The target was ferredoxin, with the sequence: MAKINVKGYGTYTIENGTKLVNALEDHGVDILHRCGGKARCTTCRVEVLAGDLGAMNEMEQALIQSKGLPDNVRLSCQVTVQEDADIVPVMTVQKDGLDPGPRPAE

The starting antibody Fv, numbered sequentially along each chain, was: VH: QVQLVQSGAEVKKPGASVKVSCKGSGYNFTKSFIHWVRQAPGQRLEWIGEIFPKFSVTKYNQKFKGRVTLTVDISASTAYMELSSLRSEDTAVYYCARLGKEDELDIWGQGTLVTVSS VL: DVVMTQSPLSLPVTPGEPASISCRSSQSLFESPDNDGLNWYLQKPGQSPQLLIYGGSNRASGVPDRFSGSGSGTDFTLKISRVEAEDVGVYYCMQDLEDPLTFGQGTKVEIK

This is the structural model for those sequences.
Amino acid sequence: MAKINVKGYGTYTIENGTKLVNALEDHGVDILHRCGGKARCTTCRVEVLAGDLGAMNEMEQALIQSKGLPDNVRLSCQVTVQEDADIVPVMTVQKDGLDPGPRPAE
Amino acid sequence: QVQLVQSGAEVKKPGASVKVSCKGSGYNFTKSFIHWVRQAPGQRLEWIGEIFPKFSVTKYNQKFKGRVTLTVDISASTAYMELSSLRSEDTAVYYCARLGKEDELDIWGQGTLVTVSS
Amino acid sequence: DVVMTQSPLSLPVTPGEPASISCRSSQSLFESPDNDGLNWYLQKPGQSPQLLIYGGSNRASGVPDRFSGSGSGTDFTLKISRVEAEDVGVYYCMQDLEDPLTFGQGTKVEIK
């Protein structure tokens, strides 16, 4: 179990091995995932304020490097929860007024 | 000057394979995706797949059902597309293109005509 | 797959006059303000495609300002304010938000 603090929403206890974007959505966080978690877009990005979301898979690294995203950004659809962290969703239904997109595969 | 230079035209029989090369120069080859796109005569452009050279991370259009393999040789700054089990409908011009920082295919190779005689 | 539909498919033009090409996607391409997953390409006769517009409305480097992109979500337009002879060719829209990446049918622009 890991504790994920989501600024503006709450702190959630999430089972290790759970895909972060899906765990956030299941707890009522309205984070966007417009491409359906297929590593095509970056709407599922979160900023890491504290803690560690673990190692990036190579797809996530490729997108981050290709797009030149900041060092503290992770793609929640590519993150498997293993450790405690404090995060901020960057794009959400409330802030951006968009349909969140297809649910990412588990 | 940024450019992508592709290998020359190929003539193949049905059932064979083809391997098209795409040499990049004038930019950091390892940190930009290379996309592959084809165009059959008189038809729209069709996306085949992409590769990120540094990690050899790939995505493929499912239409090709595992017939396509994208690889790179980083030391040669060259990407490769291999298409197997060729059919006459695979006759097309095959392009490589670089993905720019704004998610735009900003530099394209000159194209490689692959002809599959039935 | 996201279906991209262009209109018209053939567009005869008179040099010096404006031209307009429509592209519609089967689902929203909006990613963020001023950044839709929609790009425009020109393929001149015998050449590879060249980028004109990215992100729905951003002109690529070296593209003349007579080209402009507009629209958002599912409906996009490429405009040429004053067509020149070198603008002939086939124009394609492409979406890059969903896999597989998909192109429109093309709009053939030619001098009448």
């Amino acid at each position: 179990m890991a504790k994920i603090n989501v600024k503006g929403y709450g702190t959630y206890t999430i089972e290790n091995g759970t895909k972060l974007v899906n765990a956030l959505e299941d707890h009522g966080v309205d984070i966007l995932h417009r491409c359906g978690g297929k590593a095509r877009c970056t709407t599922c990005r979160v900023e890491v304020l504290a803690g560690d979301l673990g190692a990036m898979n190579e797809m996530e690294q490729a997108l981050i490097q290709s797009k030149g995203l900041p060092d503290n950004v992770r793609l929640s659809c590519q993150v498997t929860v293993q450790e405690d962290a404090d995060i901020v969703p960057v794009m959400t239904v409330q802030k951006d007024g968009l349909d969140p997109g297809p649910r990412p595969a588990e | 000057q940024v450019q992508l230079v592709q290998s020359g035209a190929e003539v193949k029989k049905p059932g064979a394979s083809v391997k098209v090369s795409c040499k990049g120069s004038g930019y950091n080859f390892t940190k930009s995706f290379i996309h592959w796109v084809r165009q059959a005569p008189g038809q729209r452009l069709e996306w085949i797949g992409e590769i990120f050279p540094k990690f050899s991370v790939t995505k493929y259009n499912q239409k090709f059902k595992g017939r396509v393999t994208l690889t790179v040789d980083i030391s040669a700054s060259t990407a490769y597309m291999e298409l197997s089990s060729l059919r006459s409908e695979d006759t097309a011009v095959y392009y490589c293109a670089r993905l720019g920082k704004e998610d735009e295919l900003d530099i394209w190779g000159q194209g490689t005509l692959v002809t599959v005689s039935s | 797959d996201v279906v991209m539909t262009q209109s018209p498919l053939s567009l005869p033009v008179t040099p010096g006059e404006p031209a307009s090409i429509s592209c519609r996607s089967s689902q929203s391409l909006f990613e963020s303000p001023d950044n839709d997953g929609l790009n425009w390409y020109l393929q001149k006769p015998g050449q590879s495609p060249q980028l004109l517009i990215y992100g729905g409305s951003n002109r690529a480097s070296g593209v003349p300002d007579r080209f402009s992109g507009s629209g958002s979500g599912t409906d996009f337009t490429l405009k040429i304010s004053r067509v020149e002879a070198e603008d002939v060719g086939v124009y394609y829209c492409m979406q890059d938000l969903e896999d597989p990446l998909t192109f429109g049918q093309g709009t053939k622009v030619e001098i009448k």

All structures and binding effects described here were predicted by computation, and none was measured.

The first step changed VH Phe52, which lay against the target's helical residues Ala62 and Ser66, to Tyr. Predicted binding was essentially unchanged, and the starting design remained the template, the best design so far on which each edit was made. Tyrosine kept the Ala62 contact and traded Ser66 for a hydrogen bond to target Gln65, apparently an even exchange.

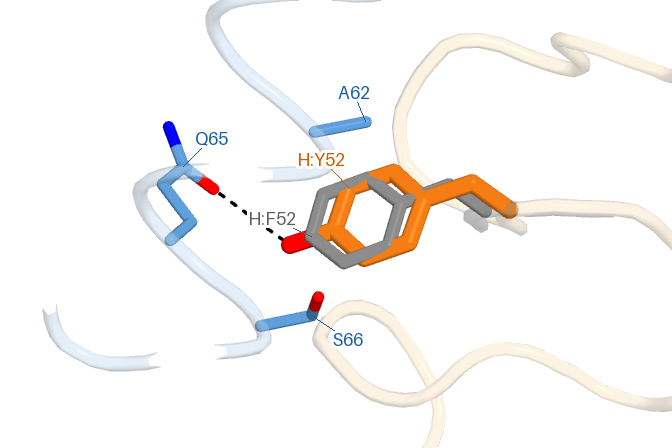
VH Phe52 to Tyr beside target Ala62, Gln65 and Ser66, with the old side chain gray, the new one orange and target residues blue. The close-ups each come from a single predicted structure, whose polar contacts are dashed; the discussion ignores those that don't recur across predictions.

In CDR-H1, VH Phe33, which also rested on target Ala62 and Ser66, was changed to Gln. Predicted binding was greatly reduced, and the edit was dropped. Glutamine only grazed Ser66, suggesting that a flexible polar side chain could not cover this face of the helix as the ring had.

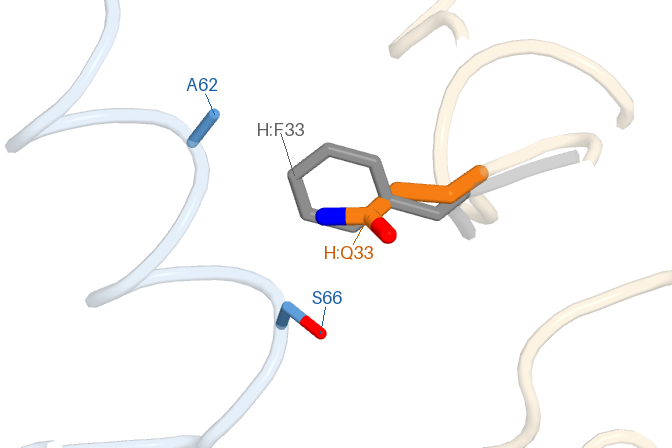
VH Phe33 to Gln, with target Ala62 and Ser66.

VH Leu99 to Met altered a CDR-H3 residue in faint contact with target Ser66. The variant was superior by the score and became the template. Methionine just reached target Arg40, while a backbone hydrogen bond from VL Ser28 to target Arg34 was lost. These contacts did not explain the gain.

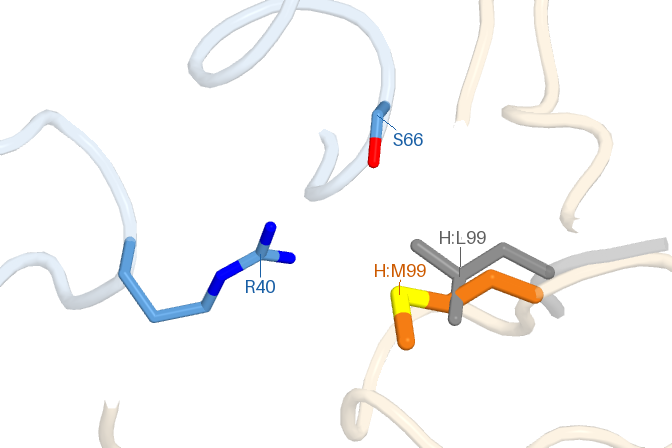
VH Leu99 to Met, with target Arg40 and Ser66.

In the same loop, VH Lys101, which leaned on target Lys67, was changed to Trp. This was predicted to impair binding severely, and lysine was retained. Tryptophan touched both Lys67 and Gly68 of the target, so lost contact was not the evident cause; its bulk or lack of charge may have suited the loop poorly.

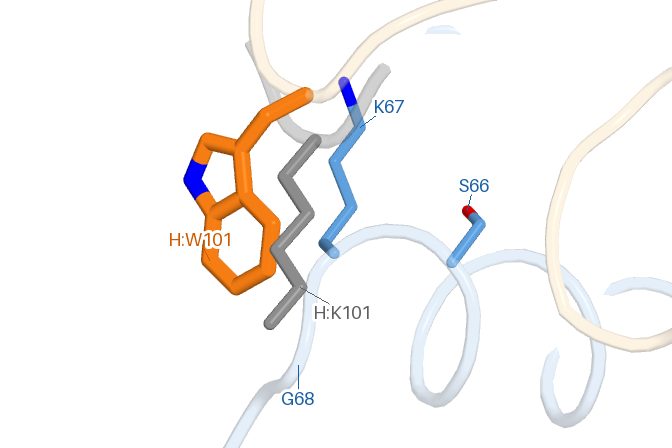
VH Lys101 to Trp, with target Ser66, Lys67 and Gly68.

VH Phe52 to Gly removed the CDR-H2 ring that met target Ala62 and Ser66. The variant was far inferior by the score and was discarded. It could not be placed reliably on the target, leaving its contacts uncertain. Lost packing and a more flexible loop were both plausible causes.

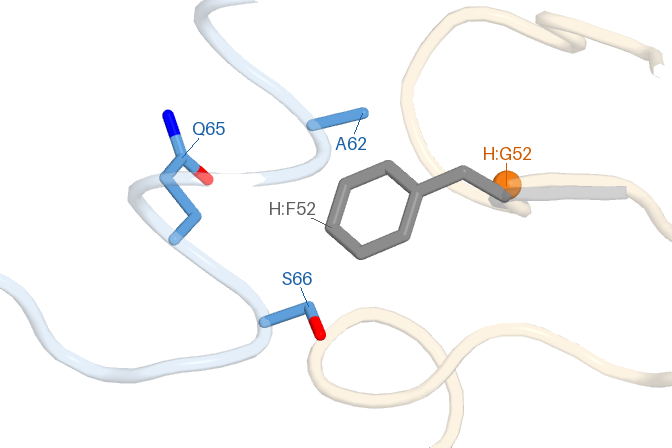
VH Phe52 to Gly, overlaid on the template's pose, with target Ala62, Gln65 and Ser66.

In CDR-L3, VL Asp99, which formed a salt bridge with target Arg40, was changed to Ala. Predicted binding was sharply reduced, so the template stood. Alanine scarcely reached Arg40, and VH Lys59 lost its hydrogen bond to the backbone of target Ala39. A new backbone hydrogen bond from VL Asp96 to Arg40 seemingly could not replace the charge pair.

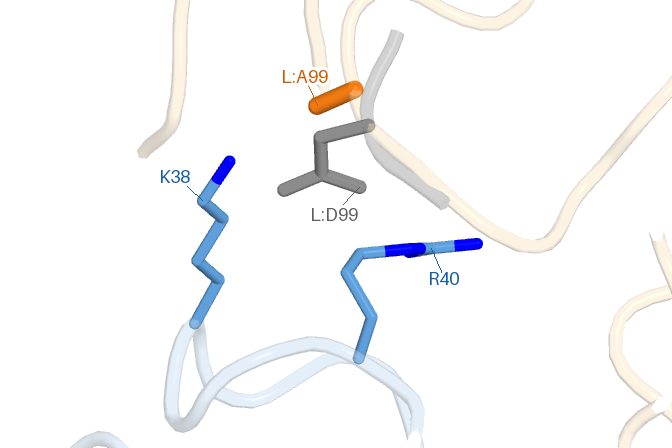
VL Asp99 to Ala, with target Lys38 and Arg40.

The next step changed the same partner of target Arg40, VL Asp99, to Tyr. This was predicted to impair binding and was not kept. Tyrosine lay along Arg40 and hydrogen-bonded to it. The arginine also gained bonds to VH Asp103 and the VL Asp96 backbone, and VL Glu31 met target Thr43. VH Lys59 no longer sat near Arg40 but lost its bonds to the target backbone at Lys38 and Ala39. The new contacts probably compensated only partly for those lost.

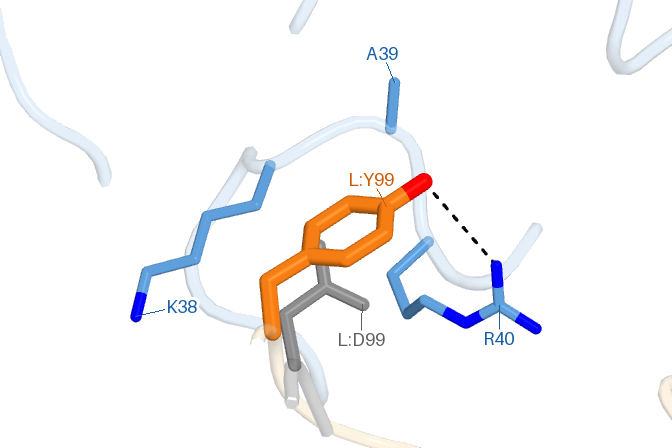
VL Asp99 to Tyr, with target Lys38, Ala39 and Arg40.

VH Lys54 to Ala shortened a CDR-H2 side chain that hydrogen-bonded to target Gln65. Predicted binding was about the same, and the template was retained. Alanine hardly reached Gln65, though VH Phe52 now packed against it. Either the hydrogen bond was worth little or this packing offset its loss.

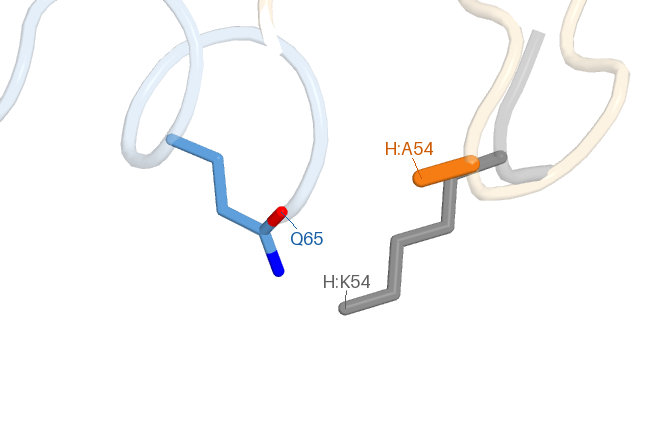
VH Lys54 to Ala, with target Gln65.

VL Asn58, a CDR-L2 residue with no persistent target contact, was changed to Lys. The variant was comparable by the score and was not adopted. Lysine also found no lasting partner, as might be expected outside the interface.

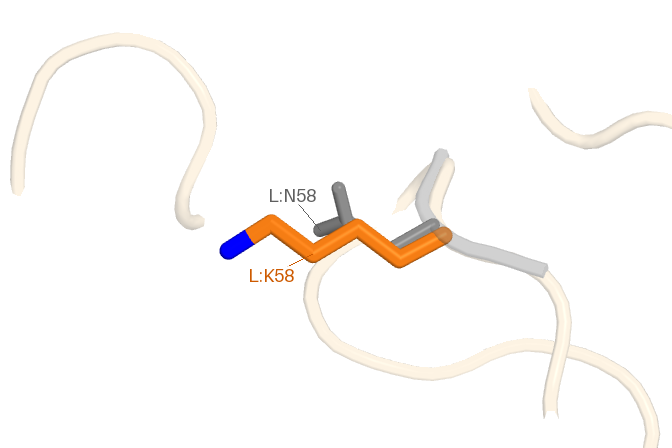
VL Asn58 to Lys, with no target residue near enough to be drawn.

In CDR-L1, VL Phe30 was changed to Gln. The phenylalanine had touched target Leu98 while its backbone hydrogen-bonded to target Arg34. Predicted binding was improved, and the edit joined VH Met99 in the template. Glutamine preserved both contacts, VL Ser28 regained its backbone bond to Arg34, and VL Pro33 settled against target Asp96. The smaller polar residue may have let the whole loop sit better.

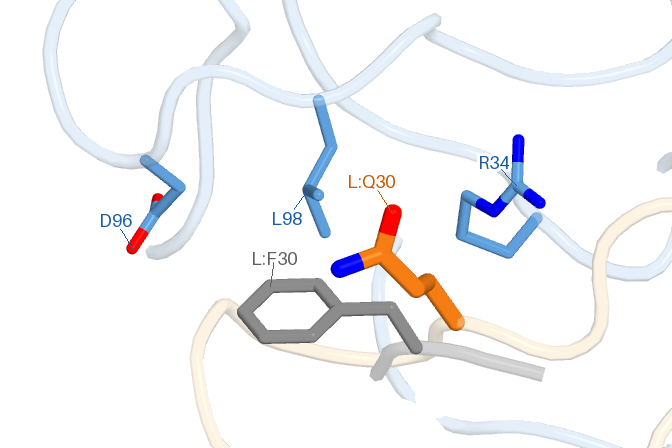
VL Phe30 to Gln, with target Arg34, Asp96 and Leu98.

VH Asp103 to Gly removed a CDR-H3 carboxylate paired with target Lys67. This left predicted binding essentially unchanged, and aspartate stayed. Glycine made only marginal contact with Lys67, implying that the salt bridge contributed little, as is common where water competes for the charges.

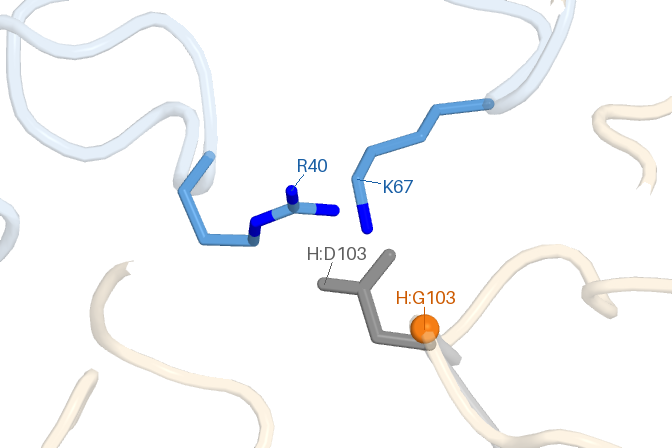
VH Asp103 to Gly, with target Arg40 and Lys67.

VL Asp99, still paired with target Arg40, was then changed to Gln. The result was markedly inferior by the score and was set aside. Glutamine lay against Arg40 without a salt bridge. The arginine gained contacts with VH Met99 and the VL Asp96 backbone but parted from VL Leu101 and VH Lys59, and the bond from VL Ser28 to target Arg34 disappeared. Together with alanine and tyrosine, this pointed to a need for negative charge that polarity alone did not meet.

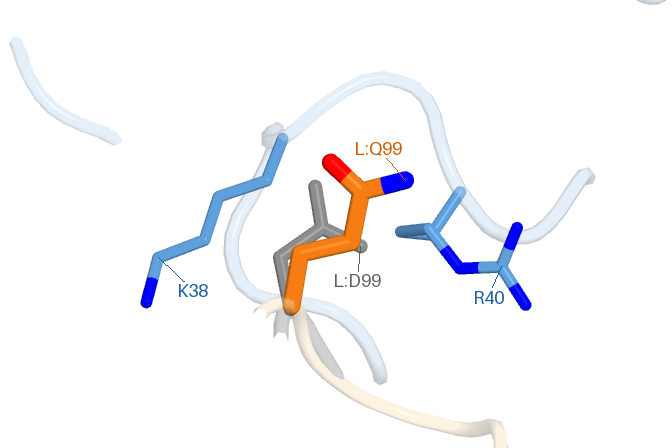
VL Asp99 to Gln, with target Lys38 and Arg40.

VH Lys31 to Ser altered a CDR-H1 residue that brushed target Gln65 and Ser66. No appreciable effect on binding was predicted, and the template stood. Serine kept only a light touch on Ser66, consistent with a peripheral position.

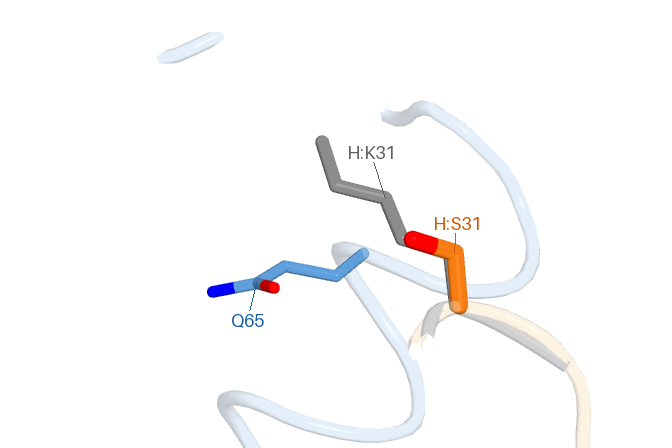
VH Lys31 to Ser, with target Gln65.

VH Lys59 to Asp reversed a charge in CDR-H2. The lysine had hydrogen-bonded to the target backbone at Lys38 and Ala39 and rested on target Met59, while lying near the like charge of Arg40. Predicted binding was reduced, and the edit was dropped. Aspartate formed a salt bridge with Arg40 but kept none of the other contacts, and VH Lys101 lost its packing against target Lys67. Lysine's reach and backbone bonds probably outweighed the benefit of another charge pair.

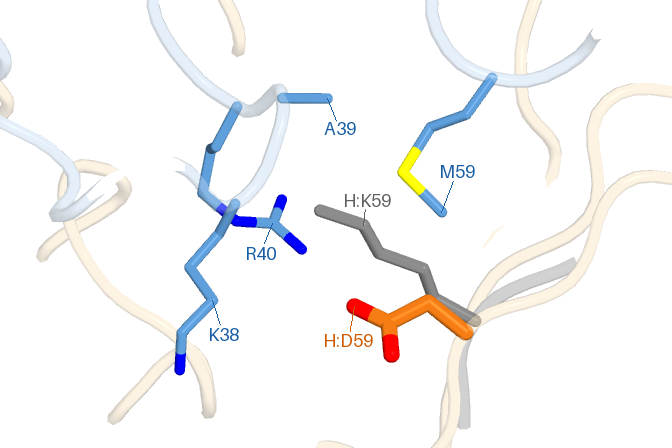
VH Lys59 to Asp, with target Lys38, Ala39, Arg40 and Met59.

In CDR-L3, VL Glu98, which only skimmed target Lys38 and Arg40, was changed to Phe. The edit was predicted to improve binding and entered the template. The ring lay against target Cys35 and Pro102, and neighbouring VL Leu97 gained contacts with target Cys35 and Cys41. Covering this nonpolar patch likely offered more than a loosely placed charge had.

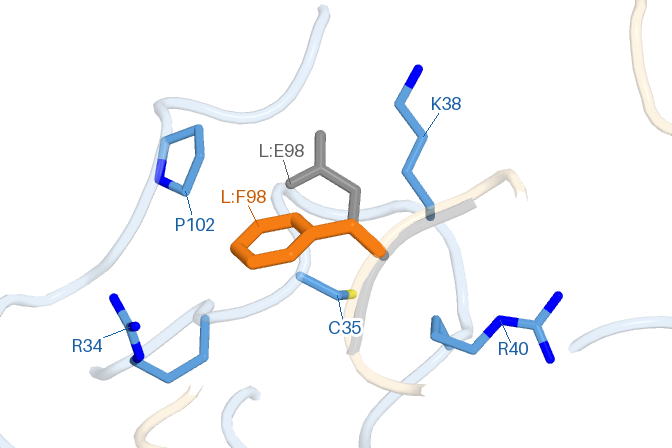
VL Glu98 to Phe, with target Arg34, Cys35, Lys38, Arg40 and Pro102.

VH Phe52 to Leu put a branched aliphatic side chain in place of the ring on target Ala62 and Ser66. The variant was inferior by the score and was not kept. Leucine held Ala62, which VH Val57 now also touched, but lost Ser66. Since only tyrosine had matched phenylalanine, the position appeared to favor an aromatic ring over hydrophobicity alone.

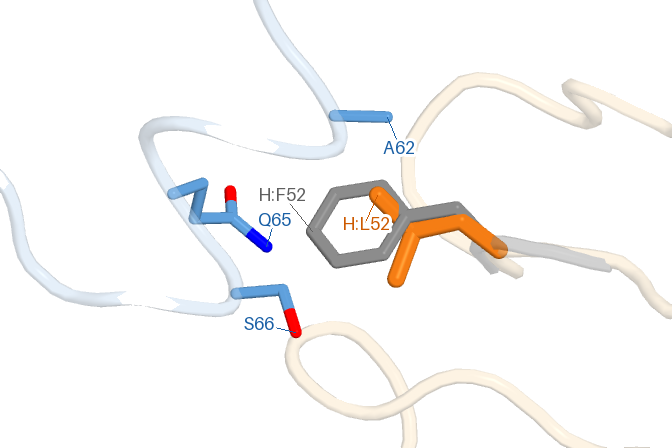
VH Phe52 to Leu, with target Ala62, Gln65 and Ser66.

The best design overall carried VH Leu99 to Met, VL Phe30 to Gln and VL Glu98 to Phe. Its predicted binding was greatly improved over the start, and its interface was modelled with confidence. Its sequence was: VH: QVQLVQSGAEVKKPGASVKVSCKGSGYNFTKSFIHWVRQAPGQRLEWIGEIFPKFSVTKYNQKFKGRVTLTVDISASTAYMELSSLRSEDTAVYYCARMGKEDELDIWGQGTLVTVSS VL: DVVMTQSPLSLPVTPGEPASISCRSSQSLQESPDNDGLNWYLQKPGQSPQLLIYGGSNRASGVPDRFSGSGSGTDFTLKISRVEAEDVGVYYCMQDLFDPLTFGQGTKVEIK

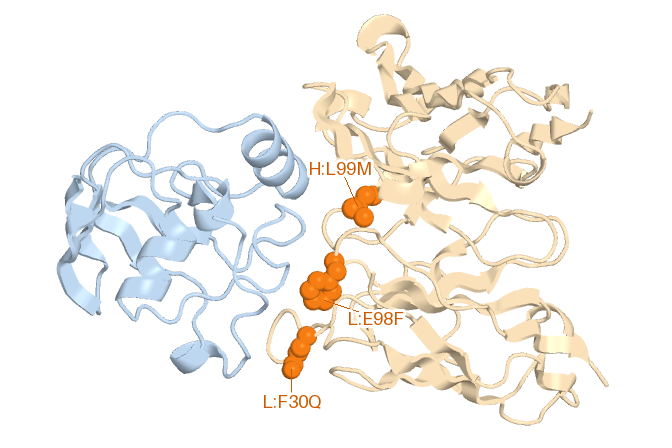
The whole final complex, with the target pale blue, the binder pale orange and side chains that differ from the start as orange spheres.

The predictions favored a binder that covered the target's helix at Ala62 and Ser66 with aromatic rings, Phe at VH 33 and Phe or Tyr at VH 52. At the target's Arg40 loop, they favored Asp at VL 99 for the salt bridge and Lys at VH 59 to reach the backbone. VH Glu50 and VL Leu101 also met Arg40, and VH Phe55 and Val57 lined the helix, but these were never varied. Phe at VL 98 suited the target's Cys35 and Pro102 patch, Gln was preferred to Phe at VL 30, and Met to Leu at VH 99. The substitutions tried at VH 31, 54 and 103 and VL 58 mattered little. The edits to avoid, by these predictions, were removing either ring at VH 33 or 52, neutralizing VL Asp99, reversing the charge of VH Lys59 and placing tryptophan at VH 101.